Nanobody variants against a DUF86 domain-containing protein

The target was a DUF86 domain-containing protein, with this sequence: MSPRERQRLQDILVAIAVIRSHLERGDLNDGLVVDAVRVRLIEIGQAVKALPQELLAQEPALPWAQIAGMRDRLAHRYFDASHAILAATVNEDLPILEAAVGRLERIVADAAVWPRP

The starting nanobody, numbered sequentially along the chain, was: EVQLVESGGGVVQPGGSLRLSCAASGFTFSSYTMYWYRQAAGIERELIASITSGGYTYYVDSVKGRFTISRDNSENTMYLQMNSLRAEDTGLYYCARLDPLKFLDDDRKMYWGQGTLVTVSS

Here is the predicted structure of the unmutated complex.
Amino acid sequence: MSPRERQRLQDILVAIAVIRSHLERGDLNDGLVVDAVRVRLIEIGQAVKALPQELLAQEPALPWAQIAGMRDRLAHRYFDASHAILAATVNEDLPILEAAVGRLERIVADAAVWPRP
Amino acid sequence: EVQLVESGGGVVQPGGSLRLSCAASGFTFSSYTMYWYRQAAGIERELIASITSGGYTYYVDSVKGRFTISRDNSENTMYLQMNSLRAEDTGLYYCARLDPLKFLDDDRKMYWGQGTLVTVSS
Repeated sequence: MSPRERQRLQDILVAIAVIRSHLERGDLNDGLVVDAVRVRLIEIGQAVKALPQELLAQEPALPWAQIAGMRDRLAHRYFDASHAILAATVNEDLPILEAAVGRLERIVADAAVWPRP
Repeated sequence: EVQLVESGGGVVQPGGSLRLSCAASGFTFSSYTMYWYRQAAGIERELIASITSGGYTYYVDSVKGRFTISRDNSENTMYLQMNSLRAEDTGLYYCARLDPLKFLDDDRKMYWGQGTLVTVSS
């Protein structure tokens, strides 16, 4: 349980770091960069979907349902019409998610110090 | 409250230039990606350019090489320098920013200005 939760949290942080790396080498003008960013956002959505609601409730300011739903939205053909939404997501929202996930990692790490149920 | 006020529109001949401004207030301007949209008669608003908090830019193909987006975070102002204007550039130009923390939600709200009119007369 706890190791799987930690891995899902780490998957989110790695995906955010990879997005940041893509945007350092290219930008959302480049279709290859956009496609790579889409893959990372799908991975973030999948990882959040796999996390227990009780853990996510520790960070109630985050819209976890919307984050978990990114995979389904990104498969929709209307994704191209959402450049502004994609840009705001990666440049504004992801740093806030990153900080929240870091706090959740500490919660999971502290729980691993005590006997597990 | 979030306020965005566009200015600098006018009537210009084809091949001419205009510089649009967007004065922002009511939020931490330097932290937001900012957008220019335009709306021609009978057409939905279309994104034409954006600029991140760090100054990275995006342009649609139809304006690439002719338009330059920029920002001055100390003045809470975004600009659009429009050169080599064409008749198809005629429309209402809006600056915009998005609601924070909505991710890819289709209901994510855009905050718009009132727009500034650009007319390129042939």

Every structure here, like every gain, loss or tie in binding, was computed rather than measured.

In the first step, the T33R variant was set against the starting design, and its predicted binding was far inferior. Thr33, in CDR1, had made a backbone hydrogen bond to the target's Glu92. Arginine lay against target Asn91 and Glu92, but neither kept that bond nor formed a salt bridge. The nanobody's Tyr35 also left target Ala84 for Glu92, and its framework Leu47 came away from target His83. New contacts from CDR3 did not make up for this. The long side chain seemed to have shifted the whole interface, and the starting design remained the incumbent.

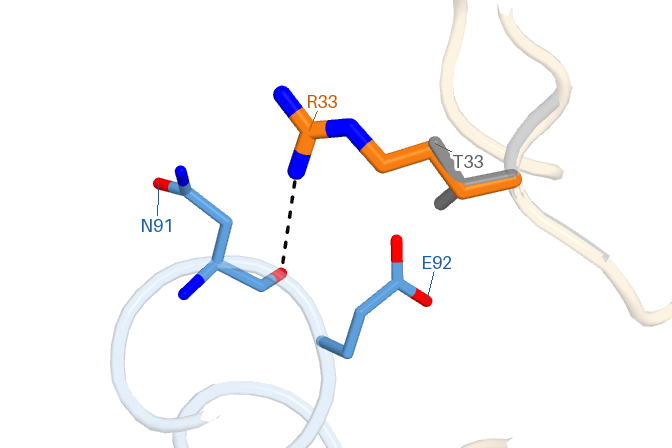
T33R beside target Asn91 and Glu92, with the old binder laid onto the new pose, the old side chain in gray, the new one in orange and target residues in blue. The close-ups each come from a single predicted structure, whose polar contacts are dashed; the text counts only contacts that most of the models share.

Binding after L98P+L101P was predicted to be much weaker. Both leucines belonged to CDR3: Leu98 rested on target Ala84, Ile85 and Ala88, while Leu101 lay against target Asp93 and Ile96 and made a backbone hydrogen bond to Asp93. With the prolines, the nanobody could not be placed reliably on the target. Proline offers less hydrophobic reach, restricts the backbone and has no amide hydrogen to donate, so either mutation could have been responsible.

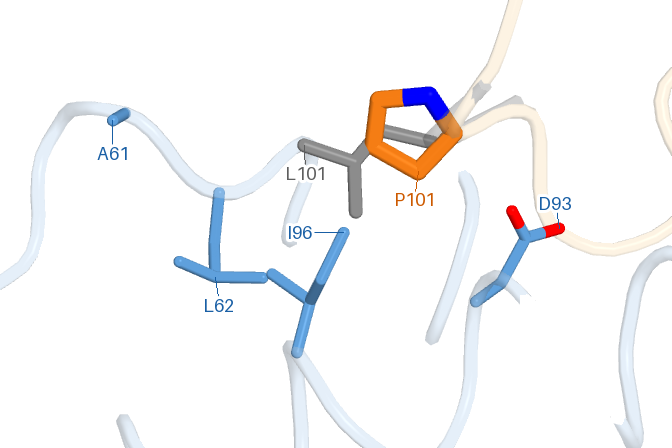
L101P, shown with target Ala61, Leu62, Asp93 and Ile96.

K102I was likely, relative to the incumbent, to be very detrimental to binding. Lys102 in CDR3 had only grazed target Gln66 and Asp93, yet the isoleucine variant had no convincing bound arrangement. Such slight contacts did not explain the loss, although a β-branched hydrophobic residue may have altered the shape of the loop.

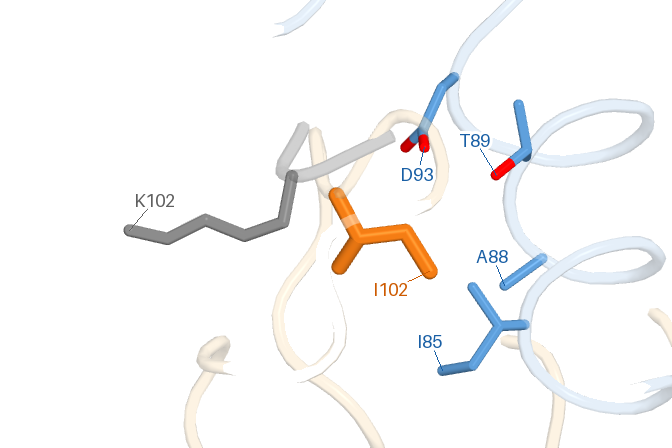
K102I, with target Ile85, Ala88, Thr89 and Asp93.

Set against the incumbent, the S31T variant came out superior in predicted binding. This CDR1 position just brushed target Glu92, whether it held serine or threonine. The mutation kept the hydroxyl and added a methyl group, with no change in contacts to account for the gain. S31T was carried forward in the new incumbent.

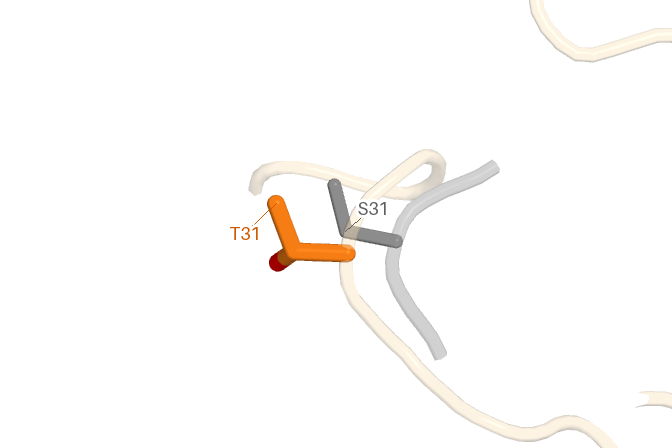
S31T, with no target residue near enough to be drawn.

Modelled binding after P100N was much weaker. Pro100 in CDR3 had lightly touched target Asp93, and asparagine made only glancing contacts with target Glu92, Asp93 and Ile96. Next door, the nanobody's Leu101 stopped packing against Asp93. That suggested the proline ring mattered mainly for holding the loop so that its neighbour sat properly.

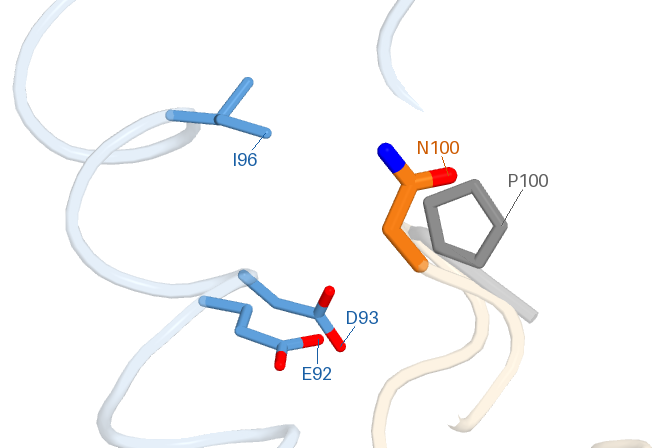
P100N near target Glu92, Asp93 and Ile96.

T33Y was expected to be strongly detrimental to binding. Tyrosine leaned on target Glu92, but the backbone hydrogen bond to that residue was gone. Elsewhere, the nanobody's Tyr35 lost its bond to the target's Ala84 backbone, and its Thr52 and Tyr58 lost their packing on target Asn91 and Asn29, respectively. As with arginine, a large side chain here appeared to unsettle contacts well beyond its own.

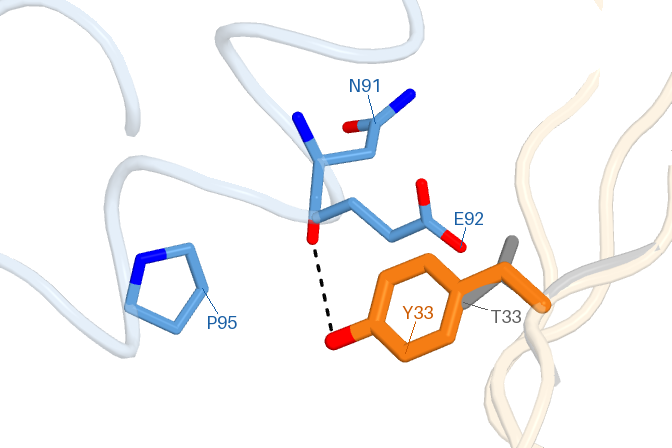
T33Y with target Asn91, Glu92 and Pro95, the old binder laid onto the new pose.

The L101D variant was compared with the incumbent, and its computed binding was far inferior. Leucine had covered target Asp93 and Ile96, whereas the aspartate variant gave no dependable pose. The mutation would have removed a hydrophobic partner for Ile96 and brought a carboxylate close to that of Asp93, making lost packing and charge repulsion both plausible causes.

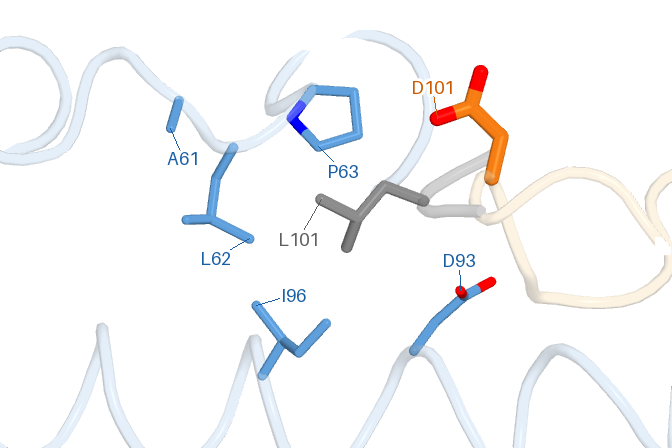
L101D laid onto the earlier design's pose, with target Ala61, Leu62, Pro63, Asp93 and Ile96.

After T33Q, predicted binding was much weaker. Where the threonine design had a backbone hydrogen bond to target Glu92, the glutamine variant could not be positioned with confidence. Arginine, tyrosine and glutamine differ widely in chemistry but all reach farther than threonine, so limited room was the simplest reading of their shared result.

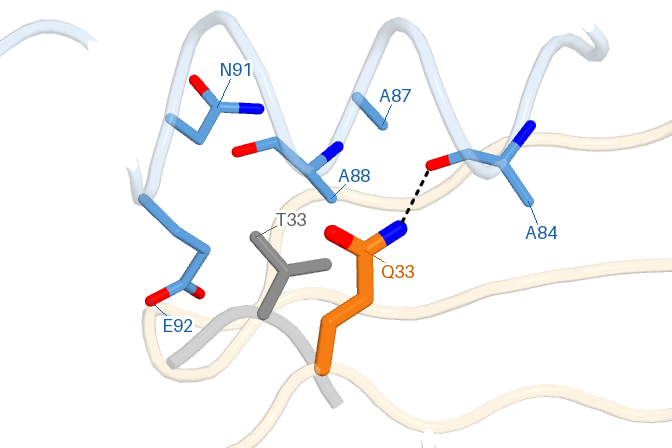
T33Q among target Ala84, Ala87, Ala88, Asn91 and Glu92.

Y35W was predicted to do great harm to binding. Tyr35 in CDR1 had both rested on target Ala84 and hydrogen-bonded to its backbone, and with tryptophan no reliable complex emerged. The indole is bulkier and has no hydroxyl, so it probably could not reproduce that geometry despite being aromatic.

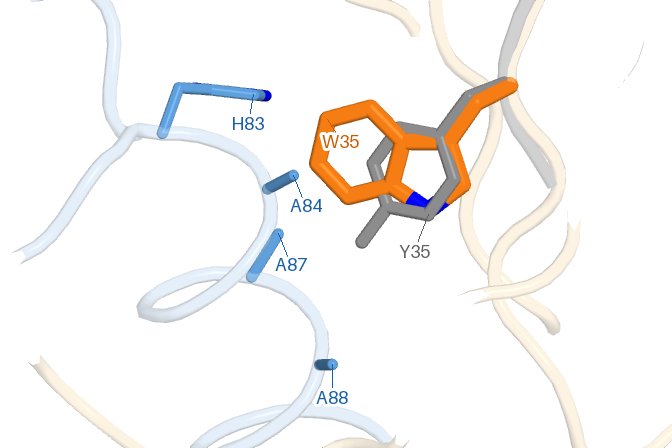
Y35W laid onto the earlier design's pose, with target His83, Ala84, Ala87 and Ala88.

Against the incumbent, the Y35V+L104P variant was far inferior in modelled binding. Its placement on the target was uncertain, leaving only the old contacts to reason from. Valine could not have supplied the hydrogen bond from the nanobody's Tyr35 to target Ala84. In CDR3, Leu104 had nestled against target Met70, Leu74 and Thr89, a largely hydrophobic patch that proline would probably fill poorly. The step did not separate the two effects.

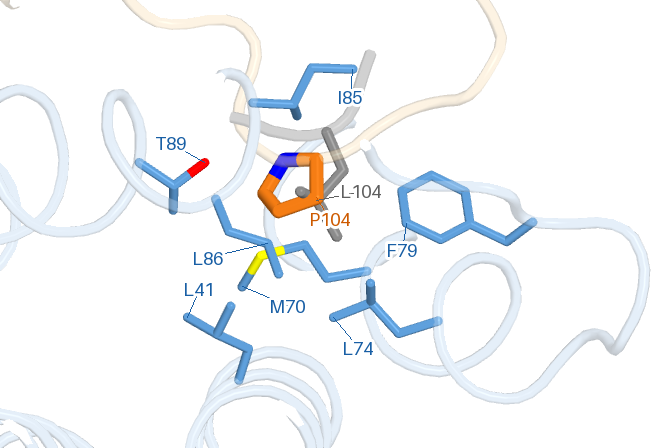
L104P with nearby target residues, including Met70, Leu74, Phe79 and Thr89.

Binding after L101W was computed to be much weaker. Tryptophan kept this CDR3 position hydrophobic, but no trustworthy pose replaced leucine's fit against target Asp93 and Ile96. Taken with the aspartate result, this suggested that the site needed both nonpolar character and moderate size, perhaps to keep the backbone within bonding distance of Asp93.

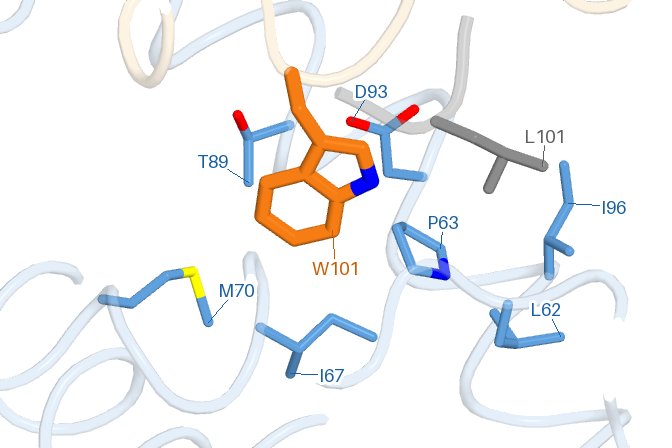
L101W laid onto the earlier design's pose, with target residues including Pro63, Ile67, Asp93 and Ile96.

Y58Q was expected to be highly unfavorable for binding relative to the incumbent. Tyr58 in CDR2 had lain against target Asn29 and His83, spanning a loop and a helix. The glutamine variant had no well-defined binding mode. A flexible amide was presumably a poor substitute for the broad, flat face of the ring.

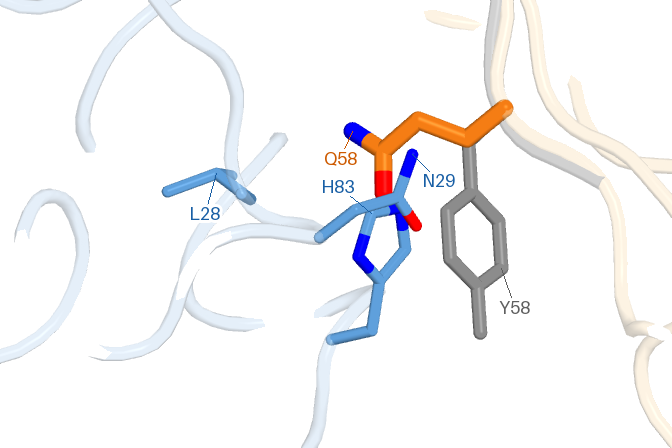
Y58Q laid onto the earlier design's pose, with target Leu28, Asn29 and His83.

When the Y32G variant was weighed against the incumbent, its predicted binding was far inferior. Tyr32 in CDR1 had only skimmed target Glu92, and glycine did the same, but the adjacent Thr33 lost its backbone hydrogen bond to that glutamate. Replacing a ring with the most flexible residue may have loosened CDR1. As at position 100, a residue with little direct contact seemed to be supporting its neighbour.

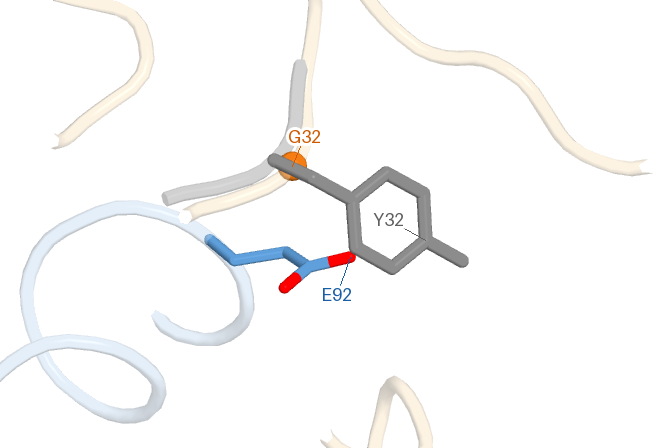
Y32G beside target Glu92.

Binding after Y56N was predicted to be stronger. Neither tyrosine nor asparagine at this CDR2 position kept up any contact with the target, so the interface offered no explanation. A smaller polar residue may simply have suited the loop. The variant became the incumbent, now carrying S31T+Y56N.

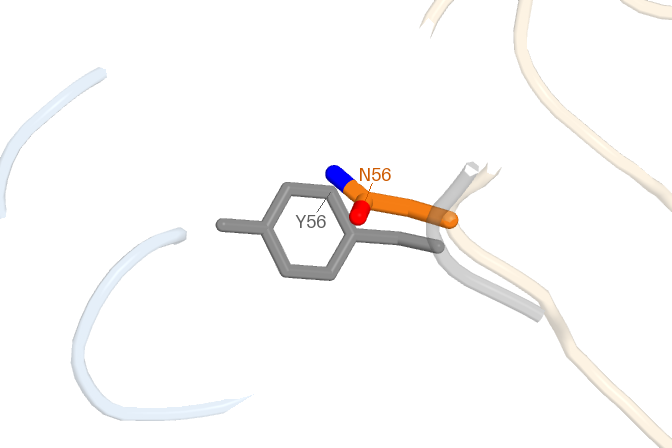
Y56N, with no target residue close enough to appear.

Y58H+L98Y was likely, by the prediction, to be severely detrimental to binding. Histidine in CDR2 gave up the tyrosine's packing on target Asn29 and His83 and merely brushed Leu23 and Asn91. In CDR3, Tyr98 kept the leucine's contacts with target Ala84 and Ala88 but lost Ile85. The nanobody's Thr33 also lost its backbone bond to target Glu92, and its Tyr35 moved from Ala84 to Glu92. Meanwhile its Tyr37 and Val60 picked up target Ala84 and Asp27, respectively. The binder appeared to have reseated itself less favorably, though neither mutation could be blamed alone.

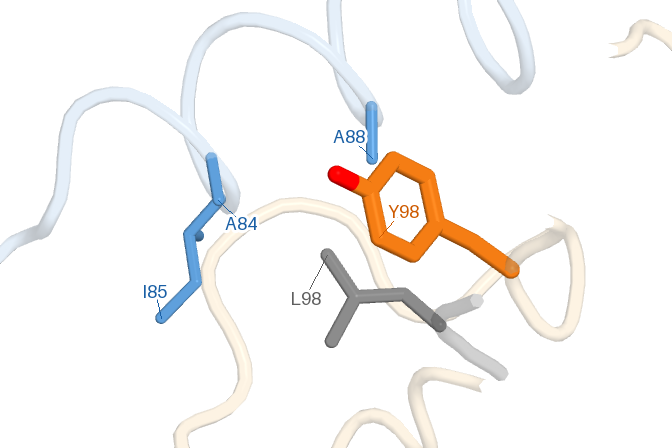
L98Y against target Ala84, Ile85 and Ala88.

The T33V+D99E variant was set against the incumbent, and its computed binding was superior. In the incumbent, Thr33 had bonded to target Glu92 through its side chain as well as the backbone. Valine gave up the hydroxyl, kept the backbone bond and packed against target Ala87, Asn91 and Glu92. Being β-branched and about the size of threonine, it plausibly fitted where longer residues had not. Position 99 in CDR3 had no lasting target contact before or after, but the nanobody's Arg108 gained a salt bridge to Glu92. Neither mutation was tried alone, so the credit belonged to the pair, and both were carried forward.

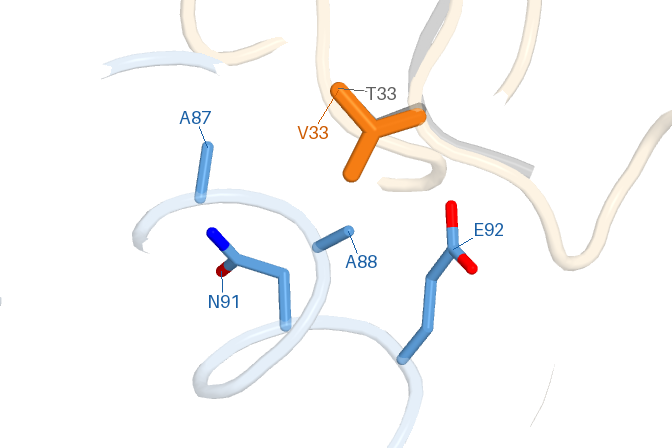
T33V with target Ala87, Ala88, Asn91 and Glu92.

Predicted binding after D106E was about the same. Asp106 in CDR3 had packed against target Arg73 and formed a salt bridge with it, whereas the longer glutamate lay against target Phe79. Either the exchange was roughly even or the salt bridge had contributed little. The incumbent kept its aspartate.

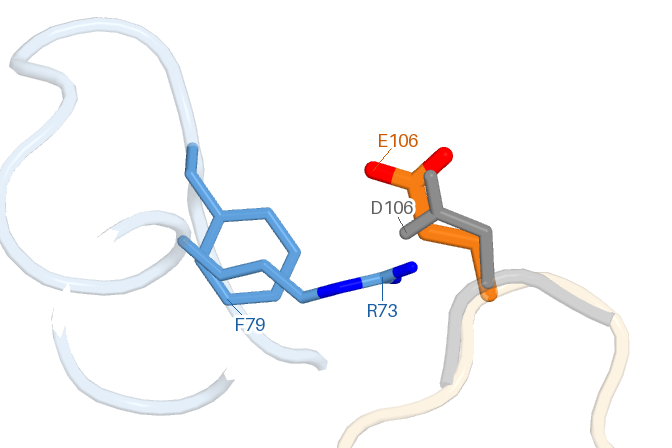
D106E with target Arg73 and Phe79.

The best design of the series was S31T+T33V+Y56N+D99E, which had a confidently modelled interface and ranked far above the start in predicted binding. Its sequence was: EVQLVESGGGVVQPGGSLRLSCAASGFTFSTYVMYWYRQAAGIERELIASITSGGNTYYVDSVKGRFTISRDNSENTMYLQMNSLRAEDTGLYYCARLEPLKFLDDDRKMYWGQGTLVTVSS

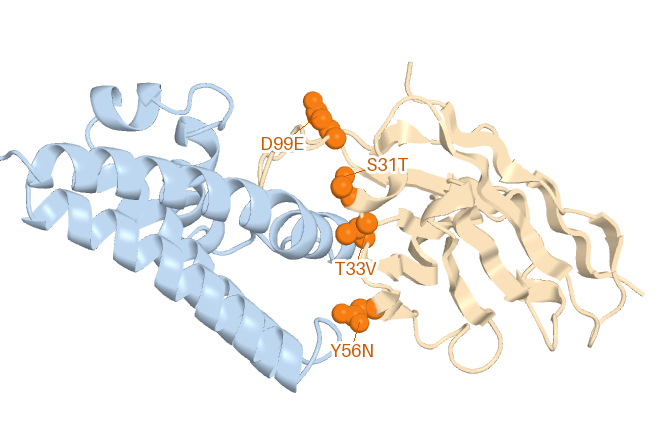
The whole final complex, with the target in pale blue, the binder in pale orange and the side chains that differ from the start as orange spheres.

Overall, the predictions favored a binder that laid a hydrophobic CDR3 along the target's helices. Its Leu98 covered target Ala84, Ile85 and Ala88, its Leu101 met Asp93 and Ile96, and its Leu104 reached Met70, Leu74, Phe79 and Thr89. The nanobody's Phe103 sat among target Pro63, Ile67, Met70 and Leu97. The target's acidic Glu92 and Asp93 were answered by backbone hydrogen bonds from binder positions 33, 101 and 103 and by salt bridges from Arg108. Phe103 and Arg108 were never varied, so the case for them rested on contacts alone.

Outside CDR3, the predictions favored a small β-branched residue at binder position 33, a tyrosine at 35 to bond with the target's Ala84 backbone, and a tyrosine at 58 to cover target Asn29 and His83. They also preferred Thr31 and Asn56 in the binder, for reasons the contacts did not reveal, and Glu99 in company with Val33. The changes to avoid were long side chains at 33, tryptophan at 35, an acidic or oversized residue at 101 and, on the evidence of paired mutations only, prolines in place of the CDR3 leucines. The binder's Tyr32, Pro100 and Lys102 were also best kept: they scarcely touched the target when they were mutated, yet each replacement carried a large predicted cost.